User: The target is tRNA-specific adenosine deaminase.

Target sequence: MNLEDSYDDNYFMKKALQEAEMALEKGEVPVGAVIVIDNRVIARGHNLTETLNDVTAHAEMQAITAAANFLGGKYLKNCTLYVTLEPCQMCAGALYWSQISNIVYGARDEDRGCIKLNTKLHPKTVMKGGIMAEEASNLLKQFFIQKRNLN

Starting minibinder: DDEEEERLIREFRRLTERAEAYSRERLRIFKEGDSEENQRKMSEVGLQEGEVVYDAGLVKDKILALRAARAAQ

Modelled complex:
């Protein structure tokens, strides 16, 4: 293993993708998220909207709540969110209030993603995308193919 | 020196392998079912994985510091 490449954005996005695969196995939209501080994954989440009967139970929302609980506080400064799909307007709003330092997403969401909707992030939040985007997109395609075949 | 760097590299590999073992254990518990007990076990194992990765990061920093010190000589 190249030492400088260990525990990079690809590593943590892979952890978010593992959460997305768990959602897929539950019949949920396969979106996963982890929150990291100092190379430590402190929170994990995946889409649970069908499981919890809660349209707001997105991967990001689960991860934010878990991270706040781990830290014993409501702000996520110095934390990085890794999420397999571009956050929607709702989740971008939650991330704004959390004051999270970094957001790294996988696949773009051209329909409901916060970028197209011009949703504001906290001024100090840095966002980037495209990390393992193809892998993230393939999971989403797999879900919608499986959903059509079940119907 | 070289001996210290080799020792740190072995420790880094040991910690990385342990982190991967926790990752596999978390997945195994997930596949056993979504019981409340299994959810608690998954959370605990996930935090243990995070601790080991944090420790591996500290060892990584030591290795990089040694390499930087040699480059400055």
């Amino acid at each position: 293993m190249n030492l400088e490449d260990s525990y990079d954005d690809n590593y943590f996005m892979k952890k978010a993708l593992q959460e997305a695969e768990m959602a897929l196995e539950k019949g949920e939209v396969p979106v996963g998220a982890v929150i990291v501080i100092d190379n430590r994954v402190i929170a994990r989440g995946h889409n649970l909207t069908e499981t919890l009967n809660d349209v707001t139970a997105h991967a990001e929302m689960q991860a934010i709540t878990a991270a706040a609980n781990f830290l014993g506080g409501k702000y996520l400064k110095n934390c990085t969110l890794y999420v397999t799909l571009e956050p929607c307007q709702m989740c971008a709003g939650a991330l704004y209030w959390s004051q999270i330092s970094n957001i790294v997403y996988g696949a773009r969401d051209e329909d409901r993603g916060c970028i197209k909707l011009n949703t504001k992030l906290h001024p100090k939040t840095v966002m980037k995308g495209g990390i393992m985007a193809e892998e993230a997109s393939n999971l989403l395609k797999q879900f919608f193919i499986q959903k059509r075949n079940l119907n | 020196d070289d001996e210290e760097e080799e020792r740190l590299i072995r420790e880094f590999r040991r910690l990385t392998e342990r982190a991967e073992a926790y990752s596999r254990e978390r997945l195994r518990i997930f596949k056993e079912g979504d019981s409340e007990e299994n959810q608690r076990k998954m959370s605990e194992v996930g935090l243990q994985e995070g601790e080991v990765v944090y420790d591996a990061g500290l060892v990584k920093d030591k290795i990089l510091a040694l390499r930087a010190a040699r480059a400055a000589q």

Expert: Every structure and outcome here is predicted, and none comes from a measurement.

User: How does Gly46Tyr compare with the starting design, our template?

Expert: It probably underperforms the template by a wide margin. Gly46, in the binder's second helix, hydrogen-bonds through its backbone to target Arg44. Tyrosine instead lies against target Val41 and Arg44 and bonds to Glu19. Binder Arg26 loses its packing on Arg44 and, though it gains a bond to target Gln18, comes near the target's positive Lys15. The ring may be crowding Arg26 into a poorer position.

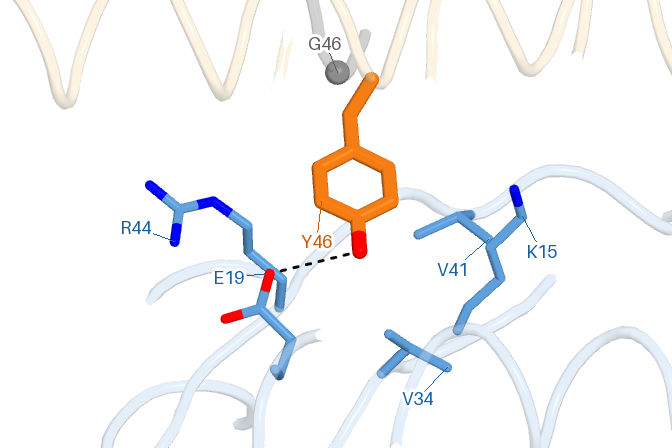
Gly46Tyr, with the old side chain gray, the new one orange, and target residues including Lys15, Glu19, Val41 and Arg44 blue. Here and below, any dashes link polar atoms that lie close in one sampled model; the text counts only contacts that most of the models share.

User: Would Gly46Met+Leu47Val+Glu49Asn leave binding unaffected?

Expert: No, predicted binding drops sharply. In the template, Gly46 bonds to target Arg44, Leu47 rests on target Phe70, and Glu49 forms salt bridges with target Lys15 and Arg44. The mutant cannot be placed reliably on the target. Losing the negative charge is a plausible cause, but the replacements cannot be judged separately.

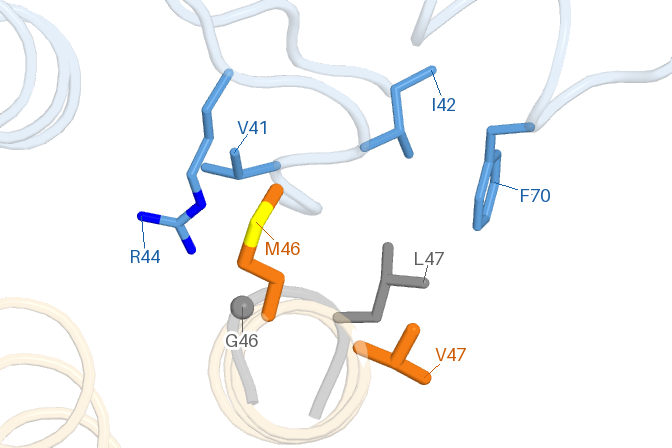
Gly46Met and Leu47Val laid onto the template's pose, near target Val41, Ile42, Arg44 and Phe70.

User: What is the net effect of Glu49Ile+Lys60Pro?

Expert: A large predicted loss, with no dependable bound structure. Isoleucine cannot make Glu49's salt bridges. Lys60, farther along the second helix, hydrogen-bonds to target Leu3 and Ser6, and proline removes that side chain while tending to disrupt helices. Either replacement could be responsible.

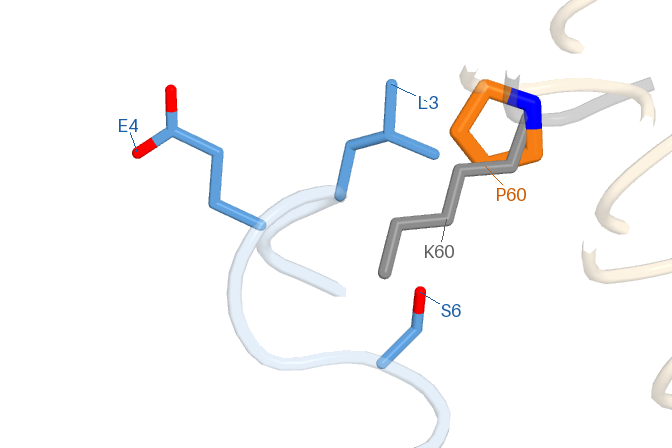
Lys60Pro laid onto the template's pose, beside target Leu3, Glu4 and Ser6.

User: Evaluate Leu64Tyr against the template.

Expert: It probably matches the template, which stays as it is. Both side chains lean on target Leu3 from late in the second helix, and binder Thr16 picks up a contact with target Met1. There seems to be room for a ring here, but no reward for it.

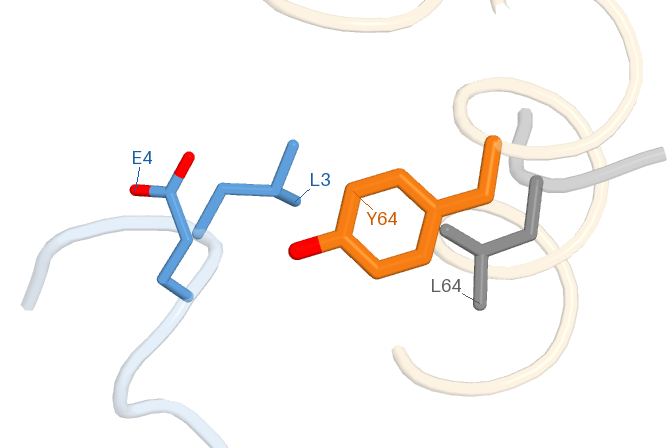
Leu64Tyr beside target Leu3 and Glu4.

User: Is it true that Arg26Ile makes no difference?

Expert: No, binding is expected to fall steeply. From the first helix, Arg26 forms a salt bridge with target Glu19 and lies along target Arg44, despite their like charges. Isoleucine only grazes target Met22 and Arg44. Binder Met42 also loses contact with Met22, and binder Gly46 its bond to Arg44. A short, nonpolar side chain apparently lacks the reach and polar tip this site favors.

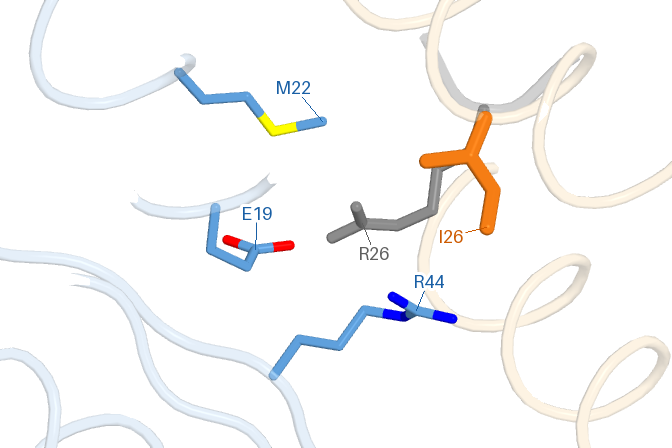
Arg26Ile with target Glu19, Met22 and Arg44.

User: What does Phe12Ile+Glu49Ile+Lys60Asn do overall?

Expert: It brings a heavy loss in computed binding. The mutant gives up the Phe12 ring, which sits among target Met1, Leu3, Ser6 and Tyr7, along with Glu49's charge and Lys60's long reach toward target Leu3 and Ser6. Its placement is too uncertain to show new contacts or single out a cause.

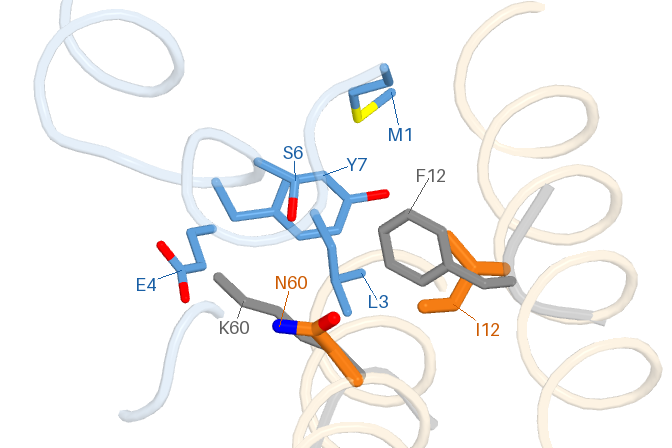
Phe12Ile and Lys60Asn laid onto the template's pose, near target Met1, Leu3, Ser6 and Tyr7.

User: How does Glu20Pro compare with the template?

Expert: It probably does far worse, and no clear binding arrangement emerges. Glu20 has no stable contact with the target, so lost contacts do not explain this. More likely, proline distorts the first helix, which presents several interface residues.

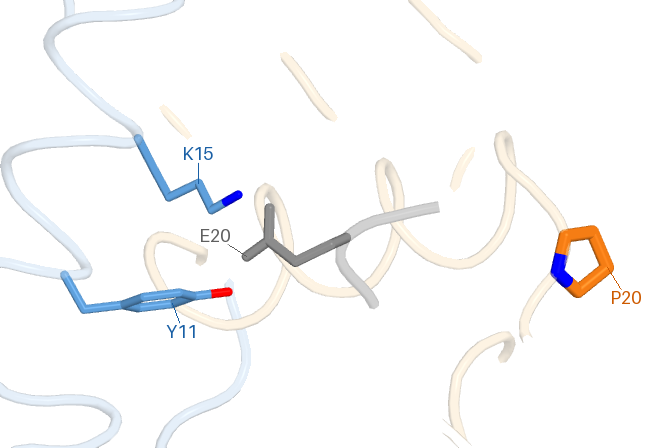
Glu20Pro laid onto the template's pose, with target Tyr11 and Lys15.

User: Would binding stay the same with Arg26Trp?

Expert: No, modelled binding drops a long way. Tryptophan covers target Gln18, Met22 and Arg44 but gives up the salt bridge to Glu19. Binder Glu49 gains a hydrogen bond to target Tyr11, while the links from binder Lys31 to target Glu25 and from binder Gly46 to target Arg44 disappear. Together with the isoleucine mutant, this suggests that packing cannot substitute for a polar partner to Glu19.

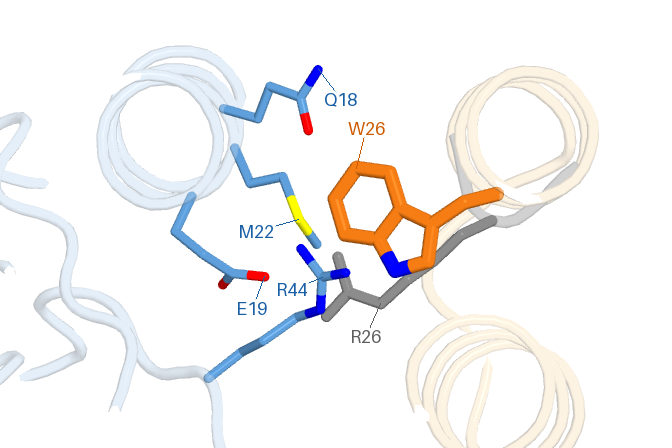
Arg26Trp with target Gln18, Glu19, Met22 and Arg44.

User: What is the net effect of Thr16Leu+Asp34Trp+Glu49Gln?

Expert: A large net loss is predicted, and the mutant's position on the target is unresolved. Leucine cannot keep Thr16's hydrogen bond to target Tyr7, tryptophan cannot keep the salt bridge from Asp34 in the binder's loop to target Lys26, and glutamine neutralizes Glu49. Every mutant lacking Glu49 so far fares badly, though none changes it alone.

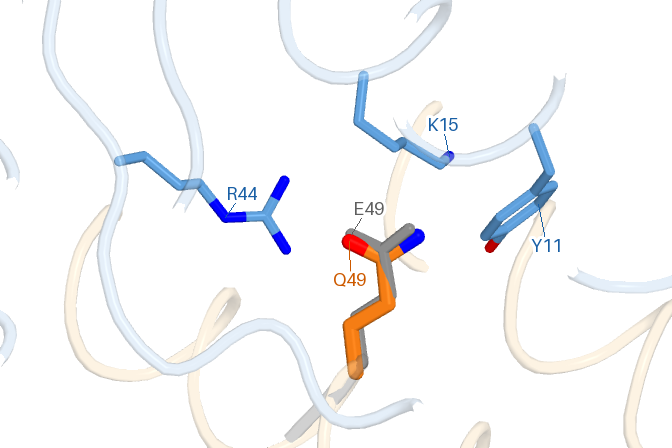
Glu49Gln laid onto the template's pose, near target Tyr11, Lys15 and Arg44.

User: Evaluate Arg26Tyr+Glu51Asp against the template.

Expert: It probably outperforms the template, and it takes over that role. Tyr26 hydrogen-bonds to target Glu19 and rests against Met22 and Arg44, supplying both a polar tip and packing without arginine's charge repulsion. In the second helix, Asp51 forms a salt bridge with target Arg40, which Glu51 hardly reaches. Binder Glu49 also gains a bond to target Tyr11. Either replacement, or both, could account for the gain.

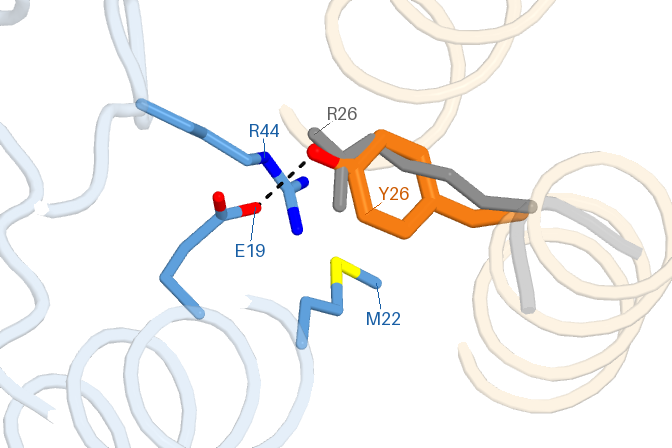
Arg26Tyr with target Glu19, Met22 and Arg44.

User: Would Tyr54His leave this template's binding unaffected?

Expert: No, predicted binding rises, and this mutant becomes the template. Tyr54, in the second helix, lies against target Asp38 and Arg40. Histidine keeps the Arg40 contact and hydrogen-bonds to the backbone of Asp38, in a target loop. The smaller ring seems to put a polar atom where that backbone can use it.

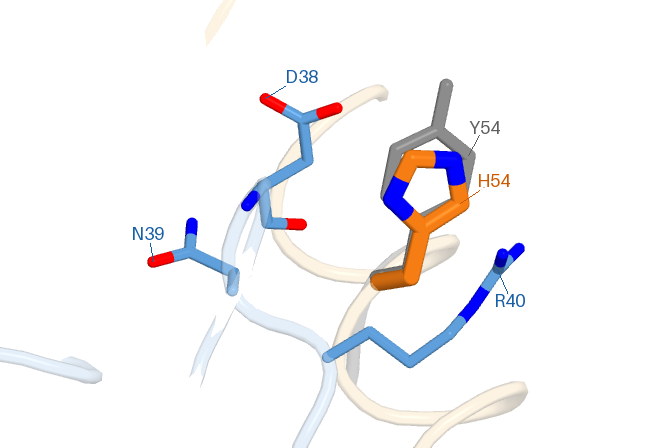
Tyr54His beside target Asp38, Asn39 and Arg40.

User: What is the overall result of Phe30Leu+Lys31Leu+Lys60Arg?

Expert: A large loss in expected binding. Phe30 spans Met22, Glu25 and Lys26 on a target helix, whereas leucine reaches only Met22. Leu31 forfeits the salt bridge to target Glu25. Arg60 still touches target Leu3 and bonds to the Ser6 backbone, but no longer to that of Leu3. Binder Gly46 also loses its bond to target Arg44, and binder Leu47 its contact with target Ile42. The damage may be cumulative.

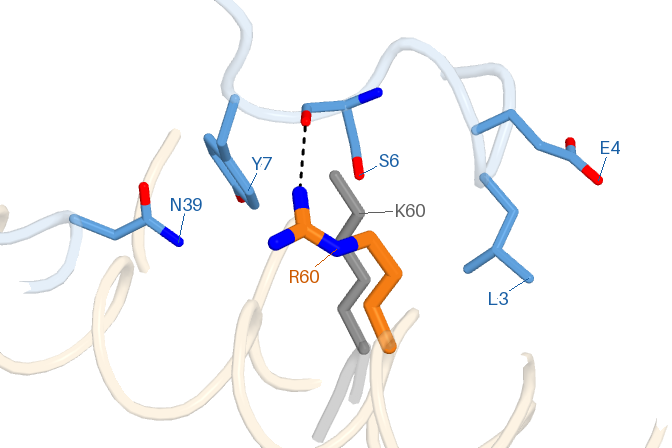
Lys60Arg with target Leu3, Ser6, Tyr7 and Asn39.

User: How does Gly46Tyr fare on the present template?

Expert: It probably matches the template and is not kept. Tyr46 settles against target Ala43 and Arg44 and bonds to the Arg44 backbone, while binder Tyr26 gains a bond to Arg44 too. In exchange, binder Glu49 loses its salt bridge to Arg44, and binder Met42 leaves target Met22. The same replacement is predicted to be very harmful in the starting design, so its surroundings matter, perhaps especially binder position 26.

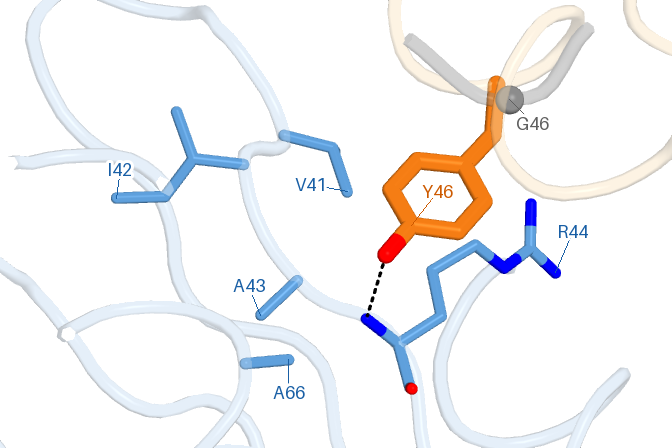
Gly46Tyr with target Val41, Ile42, Ala43 and Arg44.

User: Is it true that Thr16Asp+Ser23Asn+Gly46Tyr leaves binding unchanged?

Expert: No, computed binding rises, making this the new template. In the first helix, Asp16 keeps the hydrogen bond to target Tyr7, and Asn23 bonds to target Lys15 and Gln18 where serine reaches only Lys15. Tyr46 lies along the target strand from Ile42 to Arg44 and bonds to its backbone. Binder Tyr26 gains a bond to Arg44, while binder Glu49 lets go of target Tyr11 and Arg44. Since Gly46Tyr alone is neutral, the gain probably needs at least one of the other replacements.

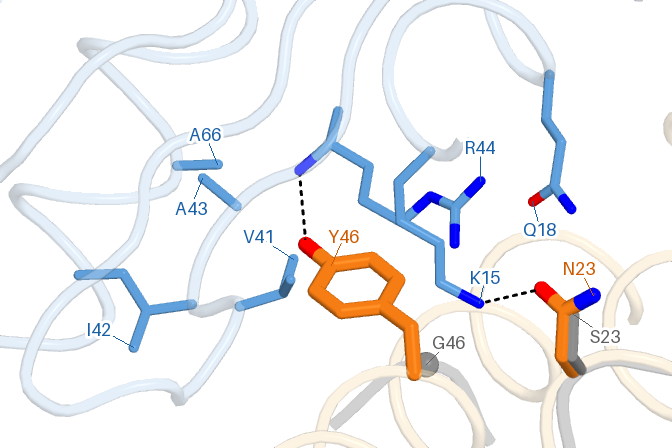
Gly46Tyr and Ser23Asn with target Lys15, Gln18, Ile42, Ala43 and Arg44.

User: What is the net effect of Phe12Leu+Tyr46Ala?

Expert: A net loss in predicted binding. Leu12 holds on to target Met1 but not Leu3 or Tyr7. Ala46 touches only target Arg44, without the backbone bond. Binder Glu49 recovers its salt bridge to Arg44, but binder Tyr26 loses its bond there. Both replacements remove a ring, so reduced packing is a likely cause, though their shares are unknown.

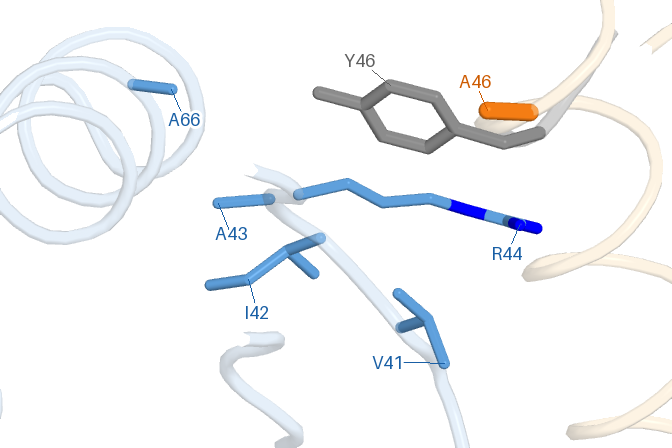
Tyr46Ala with target Ile42, Ala43 and Arg44.

User: Evaluate Phe30Lys against the template.

Expert: It probably falls far short. Lysine still touches target Met22 and makes a salt bridge with Glu21, but loses the ring's contacts with Glu25 and Lys26. Binder Gln39 and Ser43 gain bonds to target Arg44, while binder Leu27, Tyr46 and Val53 lose contact with target Gln18, Ala43 and Asn39, respectively. The new polar links apparently cannot make up for a broad aromatic face.

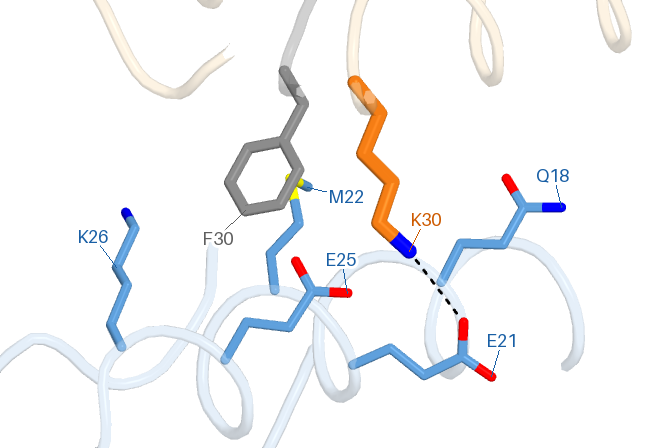
Phe30Lys with target Glu21, Met22, Glu25 and Lys26.

User: Which design comes out best?

Expert: The one carrying Thr16Asp+Ser23Asn+Arg26Tyr+Gly46Tyr+Glu51Asp+Tyr54His, which is predicted to bind far better than the start, with a confidently modelled interface.

Final sequence: DDEEEERLIREFRRLDERAEAYNREYLRIFKEGDSEENQRKMSEVYLQEGDVVHDAGLVKDKILALRAARAAQ

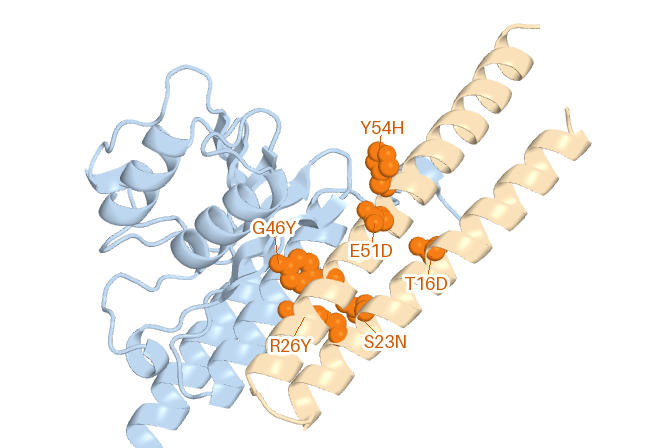
The final complex, with the target pale blue, the binder pale orange, and side chains that differ from the start as orange spheres.

User: What does this target want from a binder?

Expert: The predictions favor aromatic packing combined with well-placed polar groups. Facing the target helix around Met22, they prefer phenylalanine at binder position 30 and, at 26, a side chain such as tyrosine that packs while bonding to target Glu19. Along the target's Asp38 to Arg44 stretch, they favor histidine at 54, with Asp51 and Tyr46 supported only in combinations. Binder Phe12 and Lys60 hold the target's N-terminal region, and binder Asn23 and Glu49 engage target Lys15, though that evidence also comes from combined replacements. Position 64 accepts leucine or tyrosine.

The predictions argue against proline in the helices, isoleucine or tryptophan at 26, lysine at 30, and tyrosine at 46 alongside Arg26. Less directly, they favor keeping the ring at 12 and the negative charge at 49.